A lone phenylalanine stands out at this site, the only aromatic side chain in a patch of helices, loops and strands. It belongs to an ImmA/IrrE family metallo-endopeptidase from Enterococcus, or possibly one domain of it, which is the target of a 65-residue minibinder. Every structure and outcome here is predicted by a model, not measured in an experiment.

Target sequence: MNNYELLLDKVSTELPVLEVSIPQNYNKDGLYRNGRIYIEKNNSMKRKREILAEEYAHHKTSVGNIINLDNPLNSKQELYARKLSIERLVSLDDLIECGFAGCSTKYECAEYLDITEEFLREVIDHYRVKHGVTYLYRGCILNFTGESIVMIDTGLN

Starting binder: QNRKEDLESLVEELRKPFPFASPEELEEFLRRYLGDRGKNVEFETKEDKNGGIVIIVIRLRLPPN

This is the structural model for those sequences.
Amino acid sequence: MNNYELLLDKVSTELPVLEVSIPQNYNKDGLYRNGRIYIEKNNSMKRKREILAEEYAHHKTSVGNIINLDNPLNSKQELYARKLSIERLVSLDDLIECGFAGCSTKYECAEYLDITEEFLREVIDHYRVKHGVTYLYRGCILNFTGESIVMIDTGLN
Amino acid sequence: QNRKEDLESLVEELRKPFPFASPEELEEFLRRYLGDRGKNVEFETKEDKNGGIVIIVIRLRLPPN
């Protein structure tokens, strides 16, 4: 099974997931509504996986009561769901593994991580905001410069 | 022993005000900061004529004493 199908199988044990044609006037590729996830079927497998992760994050925030939905600042709720979806799909360990596997361009890294290039940019920005420009992680110095990561392998674990 | 202290000093330098606009500026800083020790630094970067570099790996290989 590919990575989308693996996530889909996991999520489908909790709630229905439907691949459909979402009316264009919604201007969205995914919806979490009435206990169901809807995914625009006319997307790549990489993009569908990213959509699924985000809609599943909305489900988790509504069920887990992590953010009180009865008093919503919708932007805060969206930011938290985006954080959850990013961290579910790509960890710092995944980024380090990607770099040490020899991937360096946007294309190579996105293919290795099984994500879109646009999502990769969001991942990098997320971890820069979370950890700051320079972050020491498991013997590796991560320096977030622009839209890039410099990974300095110190040889210390 | 001094290797660990040298790395901690480098981390502290990199935590100072963010001076680098690009990975290339950081690479040049590391070469200057390490001096002769920078001759043993391996940079694993591909030249990308069709797209941007997003991950750069630098391996620090300090000689044993």

The binder's second strand pairs with target residues I149 to D153 and passes that phenylalanine, F100. The loop leading into the strand meets target S104 and K106, while two binder helices cover the neighbouring surface. Each candidate is built from, and compared with, the best design so far, the incumbent.

## Candidate 1: V11I

Binder V11, in the first helix, rests against target I141. The V11I variant is predicted to keep about the strength of the incumbent. Isoleucine touches the same residue, so its extra methyl group seems to be tolerated without adding anything useful. The valine stays.

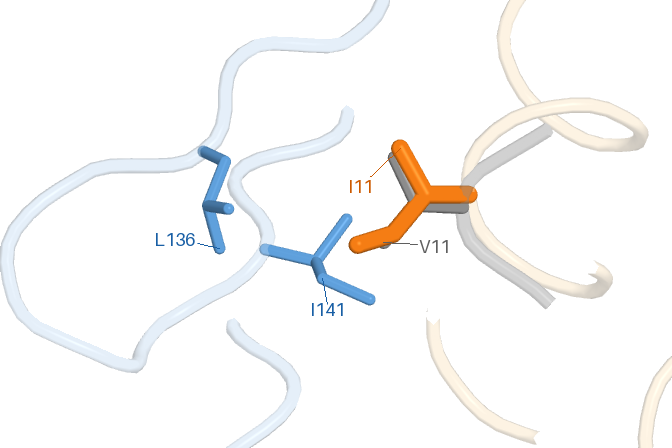
V11I near target L136 and I141, with the old side chain in gray, the new one in orange and target residues in blue. In every panel, a dashed line is a polar contact in that particular model; a bond that most other predictions lack is treated as absent in the text.

## Candidate 2: I56L

Binder I56, in the second strand, makes backbone hydrogen bonds with target I149 and M151 and lays its side chain on V150. In the model, I56L performs on par with the incumbent. Leucine preserves these contacts, which suggests that the branching of the side chain matters little. Nearby, binder V54 picks up target T105 and binder G52 loses its hydrogen bond to K106. The change is not kept.

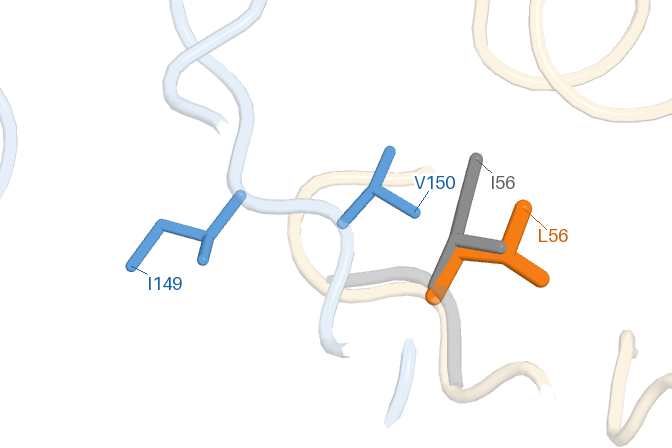
I56L beside target I149 and V150.

## Candidate 3: V54E

Binder V54, in the loop before that strand, bonds through its backbone to target S104 and I149, and its side chain sits among K106, C109 and L120. The V54E substitution reduces predicted affinity. The model cannot place this variant reliably, so its contacts are unknown. A likely problem is the cost of pushing a carboxylate into a largely nonpolar recess, even with a lysine close by. The change is dropped.

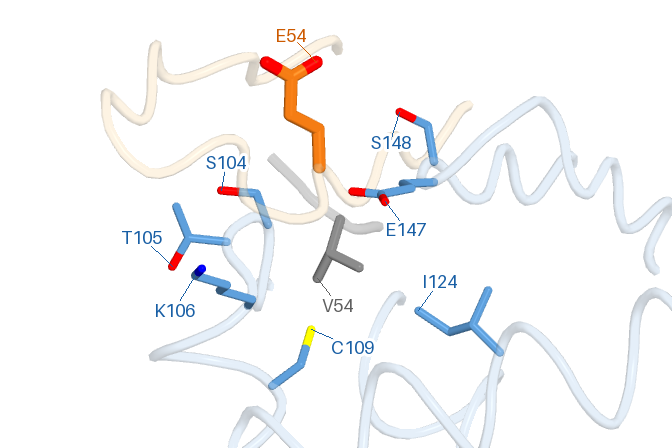
V54E among target S104, T105, K106, C109, I124, E147 and S148.

## Candidate 4: L30F

Binder L30, in the second helix, touches target I152. With L30F applied, binding should persist roughly unchanged. The ring finds only the same partner, apparently doing the leucine's job and no more. Binder L14 gains a backbone hydrogen bond to target N143, while binder L26 loses touch with N143 and binder I53 loses its bond to S148. L30 remains.

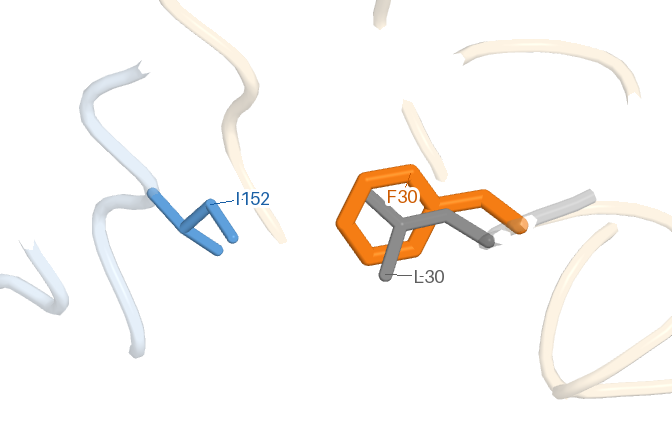
L30F next to target I152.

## Candidate 5: G52D

Binder G52, in the same loop as V54, forms a backbone hydrogen bond with target K106. With G52D, predicted affinity rises. Aspartate keeps that bond and adds contact with target T105, and farther away binder P19 meets V133. Replacing glycine may steady the loop, and a negative charge plausibly suits the neighbouring lysine, although no salt bridge appears in this structure. G52D is carried forward in the new incumbent.

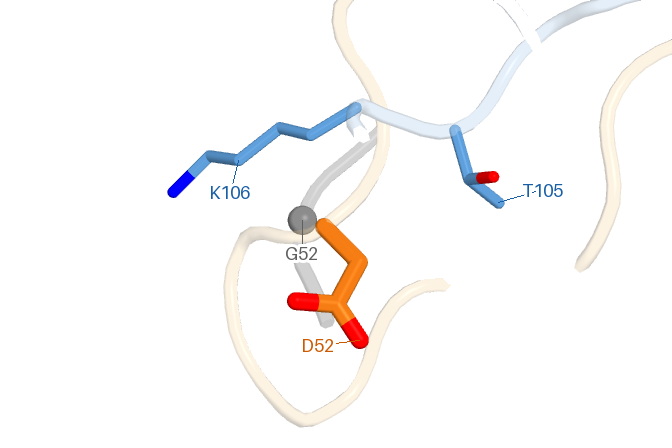
G52D beside target T105 and K106.

## Candidate 6: V54L

In this incumbent, binder V54 still bonds to the backbone of target S104 and I149 and nestles against K106 and C109. The V54L interaction is computed to lose strength. Leucine retains those contacts and reaches on to target L120 and I124, but binder I53 loses S104, P19 loses V133 and P23 loses T145. The longer side chain may fit only by nudging the rest of the binder out of place. Valine is retained.

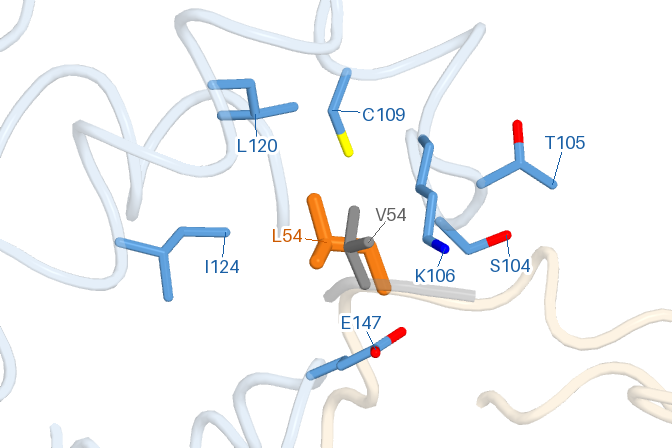
V54L among target S104, T105, K106, C109, L120, I124 and E147.

## Candidate 7: V57H

Binder V57, in the second strand, lies against target G99 and F100. The V57H variant is predicted to perform worse than the incumbent. Histidine hydrogen-bonds to the G99 backbone and touches F100 and M151, while binder D52, P19 and P23 lose their contacts with T105, V133 and T145, respectively. The new bond may not repay the cost of fitting a larger, polar ring against this nonpolar patch. V57 stays.

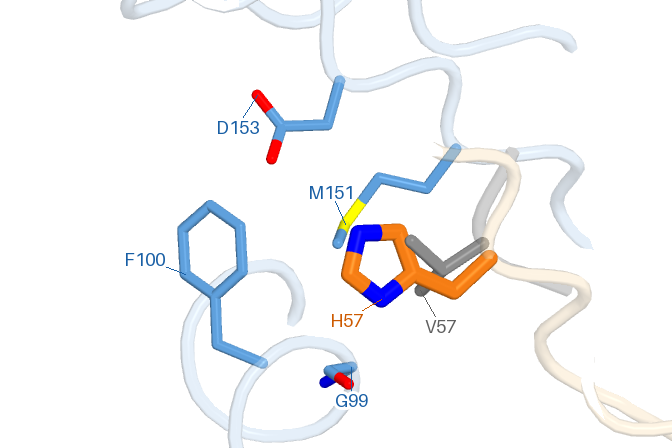
V57H near target G99, F100, M151 and D153.

## Candidate 8: I55Y

Binder I55 sits among target C98, C109 and M151 and makes a backbone hydrogen bond with S104. The I55Y substitution lowers modelled affinity. Tyrosine keeps these partners, extends to L95, G99 and I149, and hydrogen-bonds to the L95 backbone. Meanwhile, binder P19, P23 and L26 lose V133, T145 and N143, respectively. As with V54L, a bigger residue touches more locally but probably disturbs how the binder sits. The change is discarded.

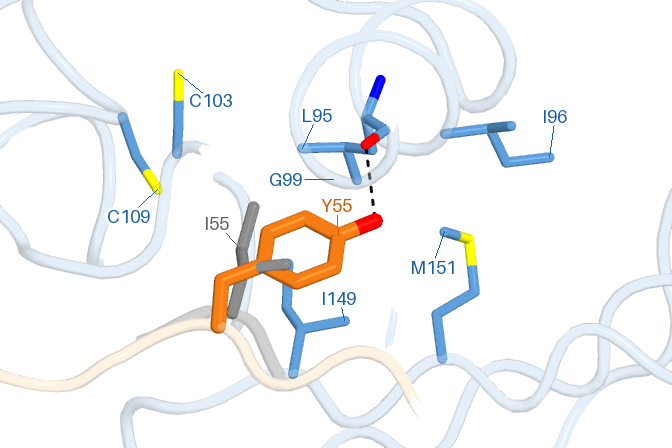
I55Y among target L95, I96, G99, C103, C109, I149 and M151.

## Candidate 9: L14I

Binder L14, in the first helix, touches target T134 and I141, and its backbone hydrogen-bonds to T134. With L14I, the strength of binding should stay about the same. Isoleucine touches both residues but lacks the hydrogen bond, and binder V11 gains contact with L136. Either aliphatic shape seems adequate here, and the incumbent stands.

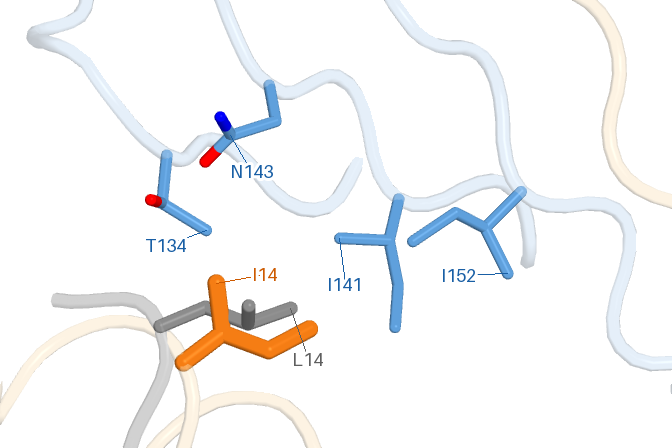
L14I near target T134, I141, N143 and I152.

## Candidate 10: V54S

This change shrinks binder V54, which lies against target K106 and C109 and is held by backbone bonds to S104 and I149. With V54S, predicted affinity falls steeply. No dependable bound arrangement emerges, but serine would presumably underfill the recess and put a hydroxyl where carbon was. Together with the glutamate and leucine results, this points to a need for both nonpolar character and a close match in size. Valine stays.

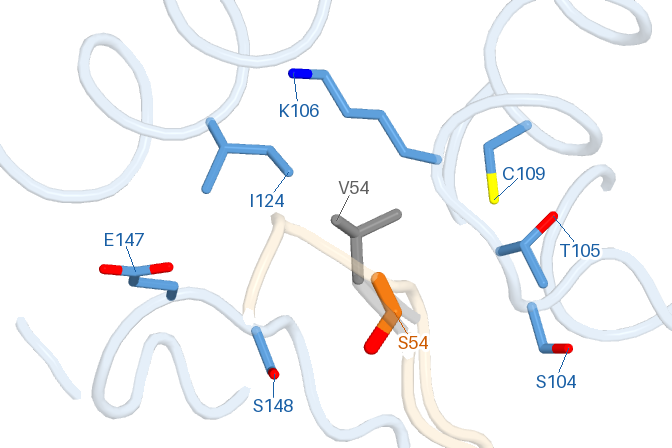
V54S among target S104, T105, K106, C109, I124, E147 and S148.

## Candidate 11: L10Q

Binder L10, in the first helix, leans on target I141. The L10Q interaction is predicted to be weaker than the incumbent's. The variant's placement is too uncertain to read contacts from. Glutamine's amide is probably a poor partner for an isoleucine, and it could also loosen the binder's own core. The change is not adopted.

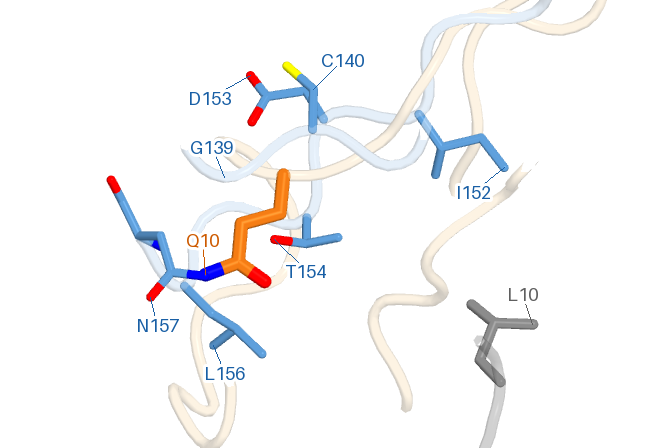
L10Q laid onto the earlier design's pose, with target G139, C140, I152, D153, T154, L156 and N157.

## Candidate 12: V11G

This change removes the side chain of binder V11, which contacts target I141. Against the target, V11G is expected to do worse than the incumbent. The model does not settle on a trustworthy complex. Glycine offers no nonpolar side chain and tends to destabilize helices, and either could account for the result, given that isoleucine was tolerated. V11 is kept.

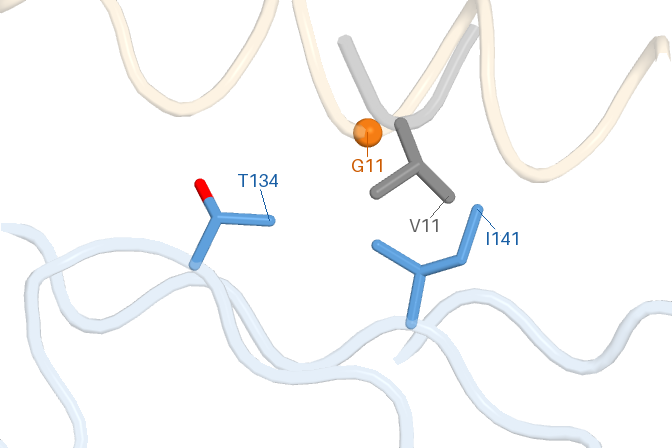
V11G near target T134 and I141.

## Candidate 13: I56K

Binder I56 touches target V150 with its side chain and pairs with I149 and M151 through its backbone. The I56K substitution greatly enhances predicted affinity. Lysine keeps the backbone bonds but gives up V150 and makes no salt bridge with the target, so its own contacts do not explain the gain.

The first helix, however, sits differently. Binder V11 moves from target I141 to T154 and L156, L14 gains I152 and loses its bond to T134, and L7 leaves T154. Lysine may permit a better overall fit that neither isoleucine nor leucine encourages. I56K joins G52D in the new incumbent.

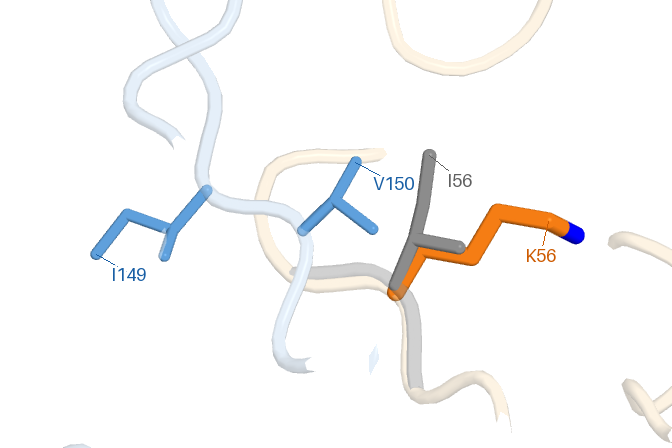
I56K beside target I149 and V150.

## Candidate 14: V54L

V54L is now tried alongside K56, with binder V54 still touching target K106 and C109 and bonded to S104 and I149. Once it is applied, binding should weaken sharply. Leucine again reaches L120 and I124, but binder D52 loses both its backbone bond and its packing with K106, and binder F18 loses its bond to N143. The extra length seems to pry the loop from its seat. The incumbent keeps its valine.

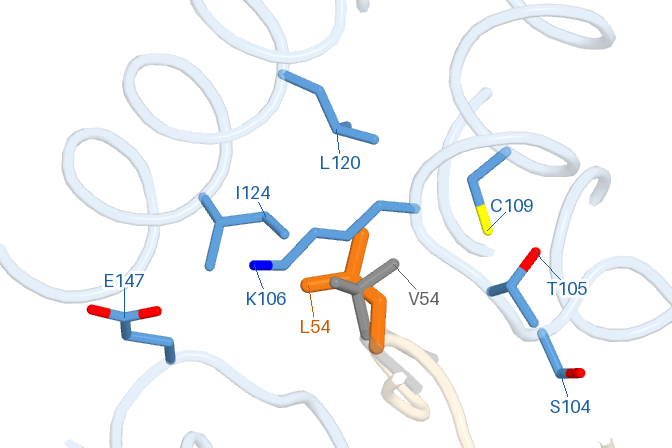
V54L among target S104, T105, K106, C109, L120, I124 and E147.

## Candidate 15: L26V

Binder L26, in the second helix, spans target N143, V150 and I152. With L26V, computed affinity falls. Valine reaches only V150, and the first helix shifts too: binder V11 loses T154 and L156, L14 loses I152, and L7 and L10 meet I141. Leucine's reach probably both covers the target strand and supports the arrangement that came with K56. L26 stays.

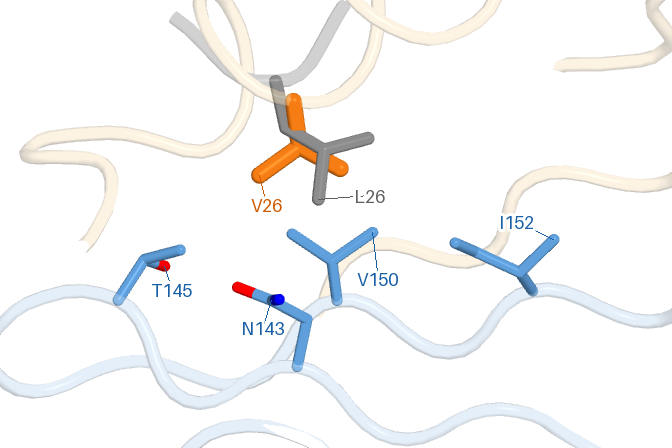
L26V near target N143, T145, V150 and I152.

## Candidate 16: V11I

V11I returns in a different setting, since binder V11 now lies against target T154 and L156. The variant is predicted to lose a great deal of strength against the incumbent. Isoleucine sits at L136 and I141 instead, while binder L14 loses I152 and regains its bond to T134. The helix appears to slip back toward its earlier position. That would explain why a methyl group that was harmless before K56 is costly after it. The change is dropped.

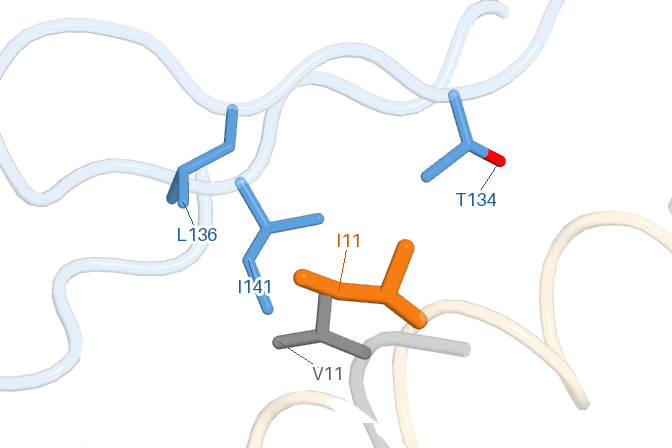
V11I with the old binder laid onto the new pose, near target T134, L136 and I141.

## The final design

The best design overall is candidate 13, carrying G52D and I56K. It is predicted to bind far better than the starting binder, and its interface is modelled with confidence.

Final binder: QNRKEDLESLVEELRKPFPFASPEELEEFLRRYLGDRGKNVEFETKEDKNGDIVIKVIRLRLPPN

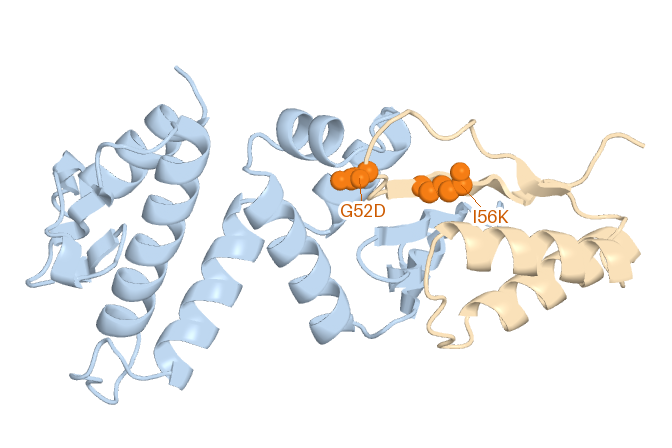
The whole final complex, with the target in pale blue, the binder in pale orange and side chains that differ from the start as orange spheres.

The predictions favor a binder whose residues 54 to 60 form backbone bonds with target S104, I149, M151 and D153, with modest nonpolar side chains at the snug positions. That means valine at binder 54 against target K106 and C109, isoleucine at 55 among C98, C109 and M151, and valine at 57 on G99 and F100. Lysine is preferred at 56, apparently for an indirect reason. Aspartate is favored at 52, where it forms a salt bridge with target K106 in the final model. Binder K49 and R59 also pair with target E108 and D153, though neither position was varied.

In the helices, the predictions favor leucine at binder 26 to span target N143, V150 and I152, valine at 11 against T154 and L156, and leucine over glutamine at 10. Positions 14 and 30 accepted other nonpolar residues, but were tested only before K56, and V11I shows that such tolerance may not carry over. The models argue against polar residues or extra length at 54, bulky rings at 55 and 57, shortening 26, and either removing or enlarging the side chain at 11.